Fitting a nanobody to the helices of an RNA-binding protein

A tyrosine sits on a helix of an RNA-binding protein from Ignisphaera, offering a broad ring to pack against and a hydroxyl for hydrogen bonding. Together with nearby leucines, phenylalanines and a methionine, it formed part of the site for a nanobody design. Every binding verdict here came from evaluating predicted structures, so both structures and outcomes were computed, not measured.

The target sequence: MTCKDPEVYVGKKFFMRYVLAVLYKFYIEKCNRVKLRALGKNISKAVKTATSLEYLAQELIVSNIDIGTVAFVSEGHIRYVSSIDIEISNKNFIP

The starting nanobody: QVQLVESGGGVVQPGRSLRLSCAASGSISDFFTIGWYRQAPGKQRELVASIIIALNVTNYADSVKGRFTISRDNSKNTMYLQMNSLKPEDTAVYYCYAIKFVRSPSGDDGFVRYWGQGTQVTVSS

Here is the predicted structure of the unmutated complex.
Amino acid sequence: MTCKDPEVYVGKKFFMRYVLAVLYKFYIEKCNRVKLRALGKNISKAVKTATSLEYLAQELIVSNIDIGTVAFVSEGHIRYVSSIDIEISNKNFIP
Amino acid sequence: QVQLVESGGGVVQPGRSLRLSCAASGSISDFFTIGWYRQAPGKQRELVASIIIALNVTNYADSVKGRFTISRDNSKNTMYLQMNSLKPEDTAVYYCYAIKFVRSPSGDDGFVRYWGQGTQVTVSS
């Protein structure tokens, strides 16, 4: 398999589902980097997913963290939600 | 408590084979990851081989690919490392390990790593 869409969106499911999704992308889809993305209340779960991955696999590291704000319209109002993008990389393929 | 016990280490000539075993005190199908690390004198402990149980994915260090094979027998709660074409650079203490997901009443769920005591493998003329 080749790496397609190296992103995992962290939502309401148990964090283990996201850990397994990222591991699948690295070891079965052969991705060299995977981006975890989360909004609002799911940010804590994204961080837990990322730190768990570093614990589980010695070659996987958090290589970048980008925080920000996403705006969207809800019920006629603009709402602002915190965001995080966490990049997980295989350190054997980082130049 | 998880207990892991290695066996099968020894002294062998280059080019020979050894098979390491690691018996677990509980069911190895309940682990998240199982595998082998090694540590040579004065070196850091390094991953040799692993199995991610839920995905049935095996991983090998580049230095052992094609020579070493990790396997398991769930009915015996035992994992194995078949080491072929041994080289002097394979000399190390070999540790089996397992990672288990542990739930906590406080909600601090996480992964815990367990180590065996190690078995010496020496590849020497």

Each variant was made from the best design so far, called the parent, and compared with it. All changes were to the nanobody.

The first variant combined Phe32→His, Leu55→Tyr and Phe101→Met, one in each binding loop. On the target, Phe32 had touched Met16, Leu20, Leu23 and Leu56, Leu55 had met Leu23 and Tyr24, and Phe101 had covered Phe14, Phe15 and Met16. The changes produced much weaker predicted binding. No reliable pose emerged, leaving no contacts to explain the loss.

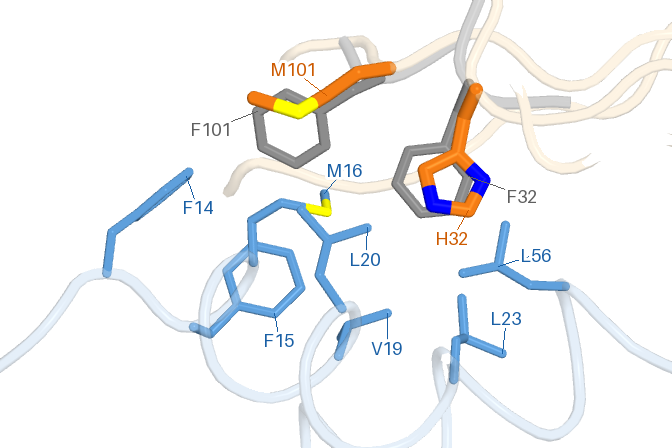
Phe32→His and Phe101→Met near target Phe14, Met16 and Leu56, with old side chains gray, new ones orange and target residues blue. The close-ups each come from a single predicted structure, whose polar contacts are dashed; the text follows the consensus of the predictions, so the two can differ.

Next came Ile52→Phe, Leu55→Asn and Phe111→Leu. Ile52, in CDR2, had rested on target Leu23 and Tyr27, while Phe111, in CDR3, had reached target Phe15, Met16, Ser52, Tyr55 and Leu56. Predicted binding was far lower, and again the nanobody could not be placed with confidence.

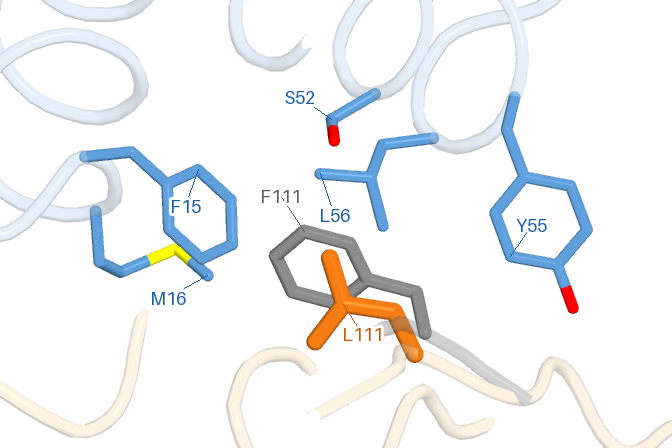
Phe111→Leu among target Phe15, Met16, Ser52, Tyr55 and Leu56.

Phe111→Leu was then paired with Val112→Phe, at a position that only grazed target Tyr55. The pair was predicted to make a poorer binder than the parent. Leu111 lost target Phe15, and Phe112 still only brushed the tyrosine. Leucine was probably too small to fill the ring's place.

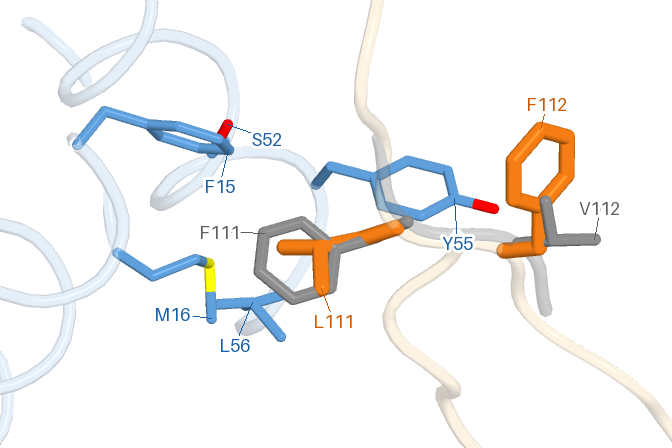
Phe111→Leu and Val112→Phe beside target Phe15, Met16 and Tyr55.

Asn59→Val and Asp109→Phe replaced two polar residues. Asn59 had leaned on target Tyr27, and the backbone of Asp109 had hydrogen-bonded to target Lys48. The result was tighter predicted binding, and this variant became the parent. Val59 stayed on Tyr27, while Phe109 kept the backbone bond and added packing against target Phe14 and Phe15. A backbone bond can survive a side-chain swap, so the ring plausibly added hydrophobic contact at little cost, though a few contacts elsewhere lapsed.

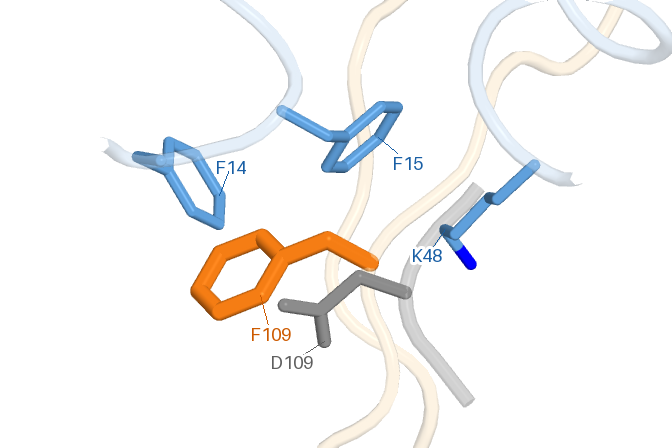
Asp109→Phe with target Phe14, Phe15 and Lys48.

Ile99→Val, Phe101→Leu and Val112→Ile all fell in CDR3, where the old residues had respectively touched target Leu56, covered Phe14 through Met16, and skimmed Tyr55. Modelled binding was much lower. Val99 and Ile112 kept their partners, but Leu101 held only target Met16. Losing both target phenylalanines in this pose may have contributed.

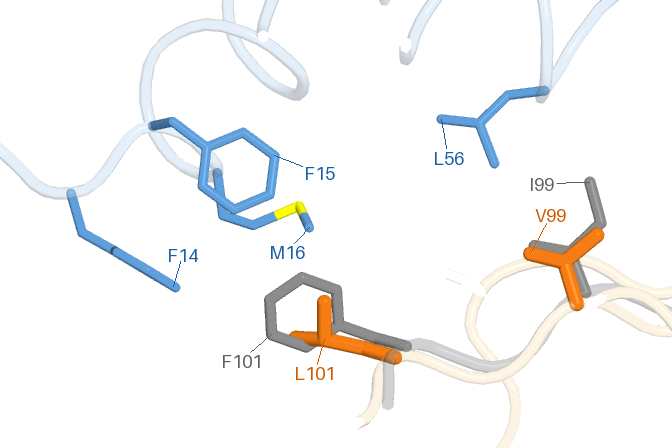
Phe101→Leu and Ile99→Val with target Phe14, Phe15, Met16 and Leu56.

Val59→Ile and Phe111→Arg altered the residue on target Tyr27 and the ring spanning target Phe15 and Leu56. A poorer binder was predicted. The pose shifted, and although Ile59 added target Ala57, Arg111 retained only Tyr55. A charged side chain likely suited that greasy surface badly.

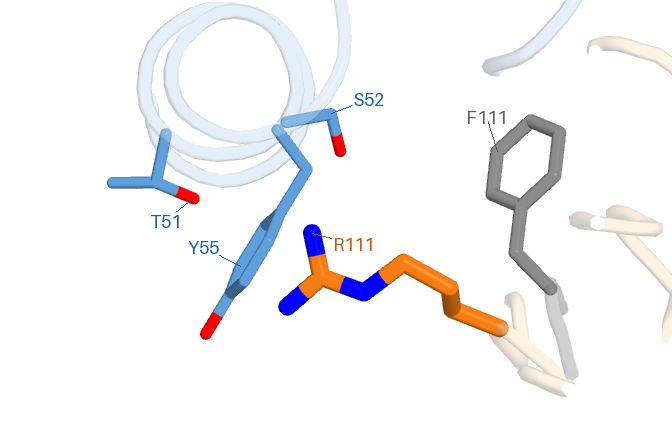
Phe111→Arg near target Thr51, Ser52 and Tyr55, with the old binder laid onto the new pose.

Another variant joined Phe111→Leu to Ala54→Val, where the alanine had lightly brushed target Leu20. These changes produced far weaker computed binding. Val54 gained nothing, Leu111 lost target Phe15 and Ser52, and the nanobody's Phe109 also let go of Phe15. The ring at 111 may have supported its neighbor's packing as well as its own.

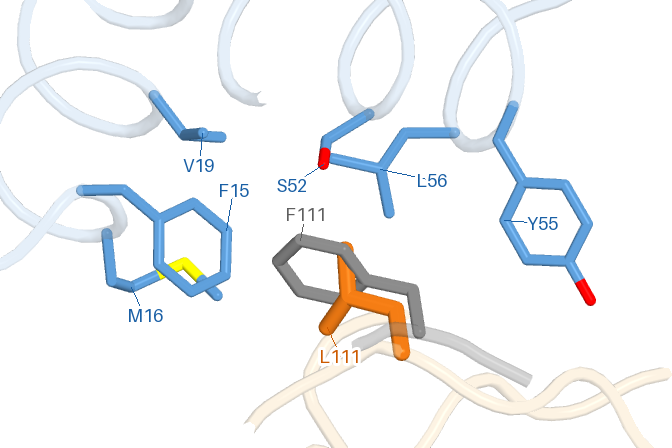
Phe111→Leu with target Phe15, Met16, Ser52, Tyr55 and Leu56.

Thr33→Ile came with Phe101→Leu. Thr33 had made no lasting contact, while Phe101 had lain across target Phe14, Phe15 and Met16. Predicted binding was higher, and both changes were carried forward. Ile33 reached target Leu56, and this time Leu101 kept the ring's partners. The added CDR1 packing may explain the gain, and leucine's fit at 101 seemed to depend on the changes around it.

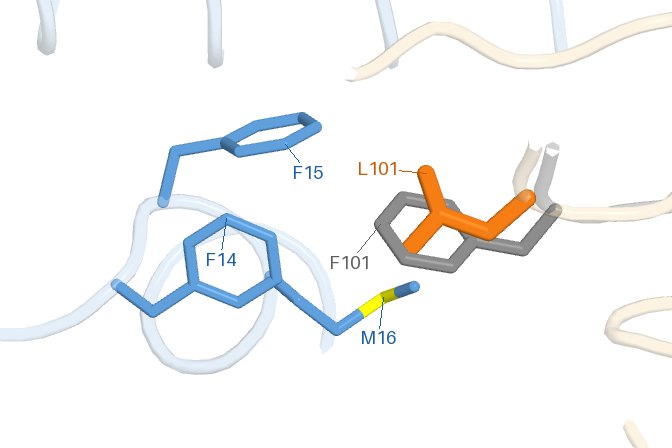
Phe101→Leu against target Phe14, Phe15 and Met16.

Ile33→Trp, Leu101→Tyr and Phe111→Arg replaced residues that had gathered around target Met16 and Leu56. The variant was predicted to be a much poorer binder. It had no dependable pose, so crowding by the larger rings and a misplaced charge remained only guesses.

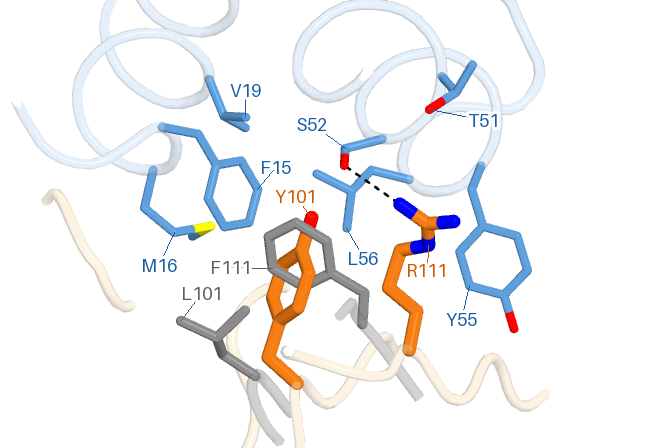
Phe111→Arg and Leu101→Tyr near target Phe15, Met16, Tyr55 and Leu56.

Phe31→Leu, Phe32→Val and Thr58→Ser followed. Only Phe32 had steadily touched the target, at Met16, Val19, Leu20, Leu23 and Leu56. Together they produced tighter modelled binding, giving a new parent. Val32 kept just Met16 and Leu56, the other two still made no steady contact, and the nanobody's Ile99 gained target Tyr55. The contacts did not readily explain the improvement.

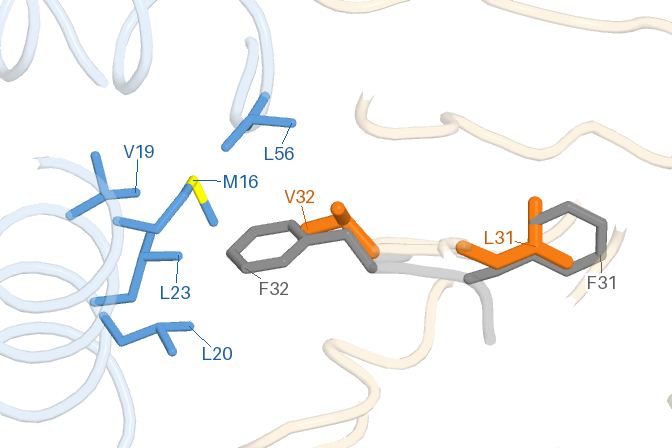
Phe32→Val and Phe31→Leu with target Met16, Val19, Leu20, Leu23 and Leu56.

Ala54→Leu, Val59→Lys and Leu101→Phe changed residues lying on target Leu20, on Tyr27, and on Phe14 and Met16, respectively. Predicted binding was lower. Lys59 formed a salt bridge with target Glu59 and Phe101 picked up target Phe15, but the nanobody's Val32 lost its packing and Ile52 left target Leu23. Those losses apparently outweighed the gains.

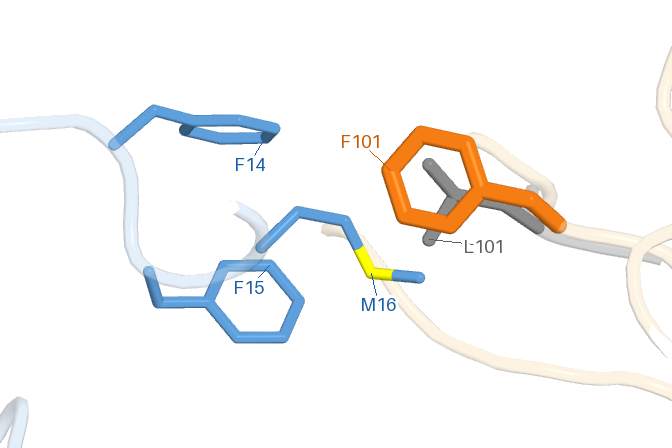
Leu101→Phe beside target Phe14, Phe15 and Met16.

Val59→Asn and Leu101→Phe restored two starting residues at those same contacts with target Tyr27, Phe14 and Met16. This was predicted to leave a poorer binder. Phe101 again added target Phe15, but Val32 came off target Met16 and Val57 off Tyr27. In this parent, the larger ring may have nudged CDR1 away, though position 59 changed both times too.

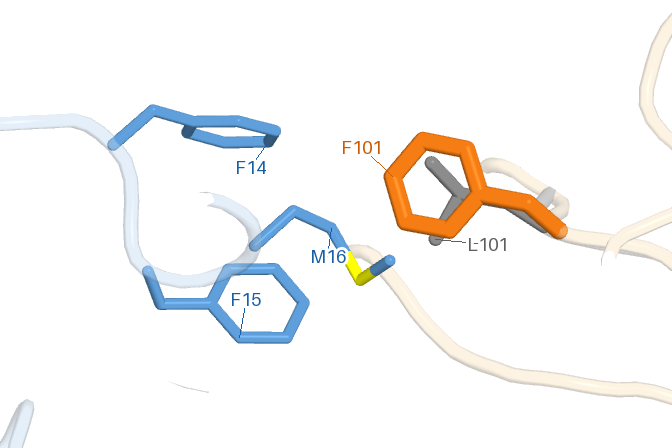
Leu101→Phe with target Phe14, Phe15 and Met16.

Ile33→Met, Leu55→Ala and Arg113→Ser came next. Ile33 had touched target Leu56, Leu55 had rested on target Leu23 and Tyr24, and Arg113 had hydrogen-bonded to the backbone of target Tyr55. The outcome was far weaker predicted binding. Met33 kept its partner and Ser113 bonded to the same tyrosine, but Ala55 merely grazed target Leu20. Alanine was probably too short to replace leucine's packing.

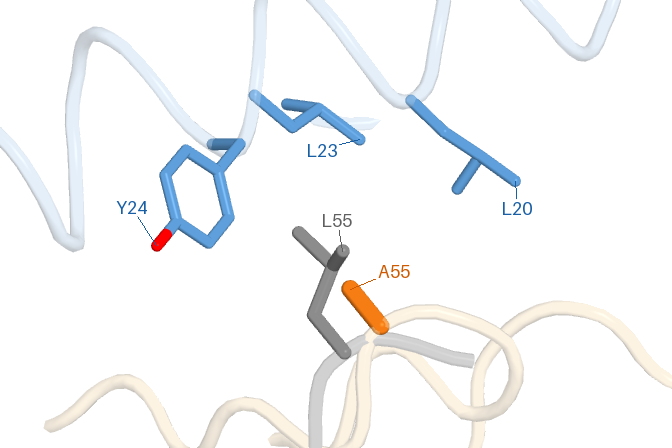
Leu55→Ala near target Leu20, Leu23 and Tyr24.

Ile52→Thr, Leu55→Ala and Phe111→Leu shrank two side chains on target Leu23 and the ring beside target Phe15 and Tyr55. Computed binding was much lower, with no trustworthy pose. Trimming both patches at once may have left too little to hold the nanobody in place.

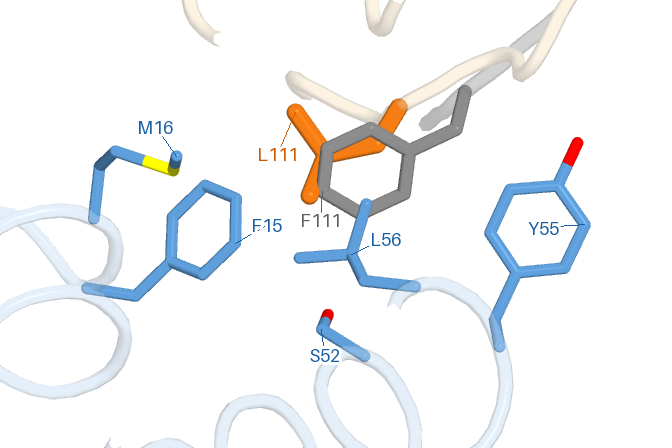
Phe111→Leu beside target Phe15, Met16, Ser52, Tyr55 and Leu56.

Leu55→Tyr and Leu101→Arg replaced one leucine on target Leu23 and Tyr24 and another on Phe14 and Met16. A far poorer binder was predicted. The new tyrosine hydrogen-bonded to the backbone of target Leu20 and packed against Leu20, Tyr24 and Ile28, but lost Leu23. Arg101 scarcely reached target Met16. The new bond seemingly could not repay the lost hydrophobic packing.

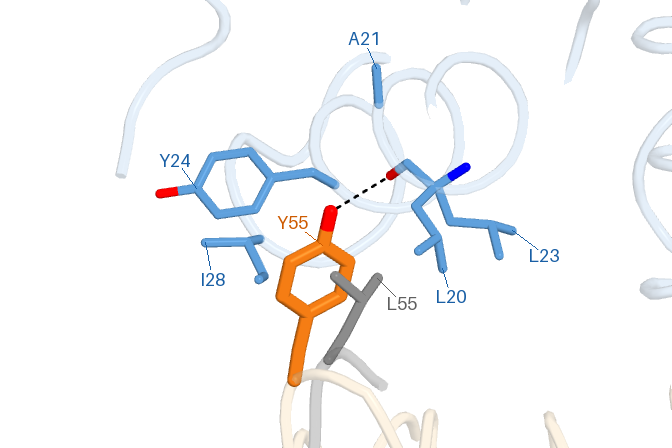
Leu55→Tyr among target Leu20, Leu23, Tyr24 and Ile28.

Ala54→Asp and Val59→Leu changed residues resting on target Leu20 and Tyr27. Predicted binding was about steady, and the parent was retained. Both new residues kept the old partners, suggesting some tolerance at these positions.

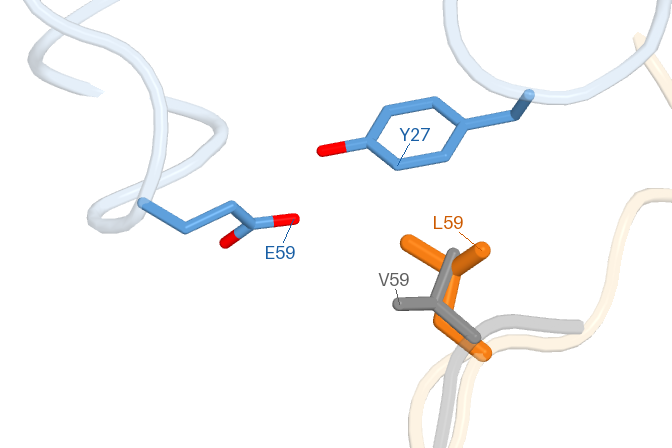
Val59→Leu with target Tyr27 and Glu59.

The best design overall carried Phe31→Leu, Phe32→Val, Thr33→Ile, Thr58→Ser, Asn59→Val, Phe101→Leu and Asp109→Phe. It had a confidently modelled interface and was predicted to bind far better than the start.

Its sequence: QVQLVESGGGVVQPGRSLRLSCAASGSISDLVIIGWYRQAPGKQRELVASIIIALNVSVYADSVKGRFTISRDNSKNTMYLQMNSLKPEDTAVYYCYAIKLVRSPSGDFGFVRYWGQGTQVTVSS

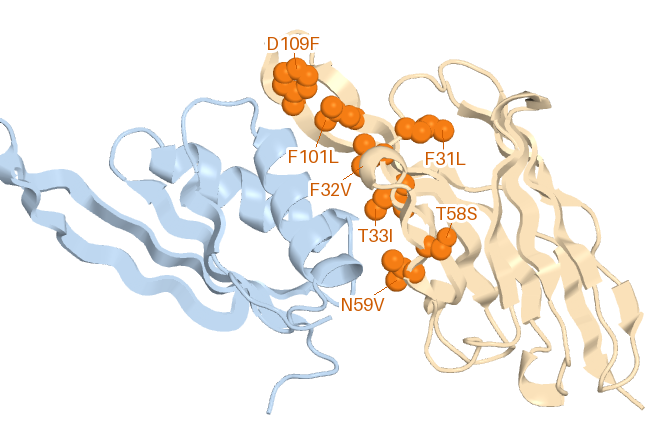
The final complex, with the target pale blue, the binder pale orange and side chains that differ from the start as orange spheres.

The predictions favored hydrophobic side chains of well-matched size, though every variant combined changes and no residue earned sole credit. In CDR3, they favored Phe111 spanning target Phe15, Met16, Tyr55 and Leu56, Phe109 on target Phe14 and Phe15, and Ile99 on target Tyr55 and Leu56, with Arg113 bonding to the target backbone. Leucine was preferred at 101 alongside the compact Val32 and Ile33 of CDR1. In CDR2, they favored Leu55 on target Leu23 and Tyr24, with Ile52, Val57 and a valine or leucine at 59 around target Tyr27.

The changes to avoid, by the same predictions, were leucine or arginine at nanobody position 111, arginine at 101, and alanine, asparagine or tyrosine at 55. Variants that gained a salt bridge or hydrogen bond while giving up established hydrophobic packing were also predicted to bind less well.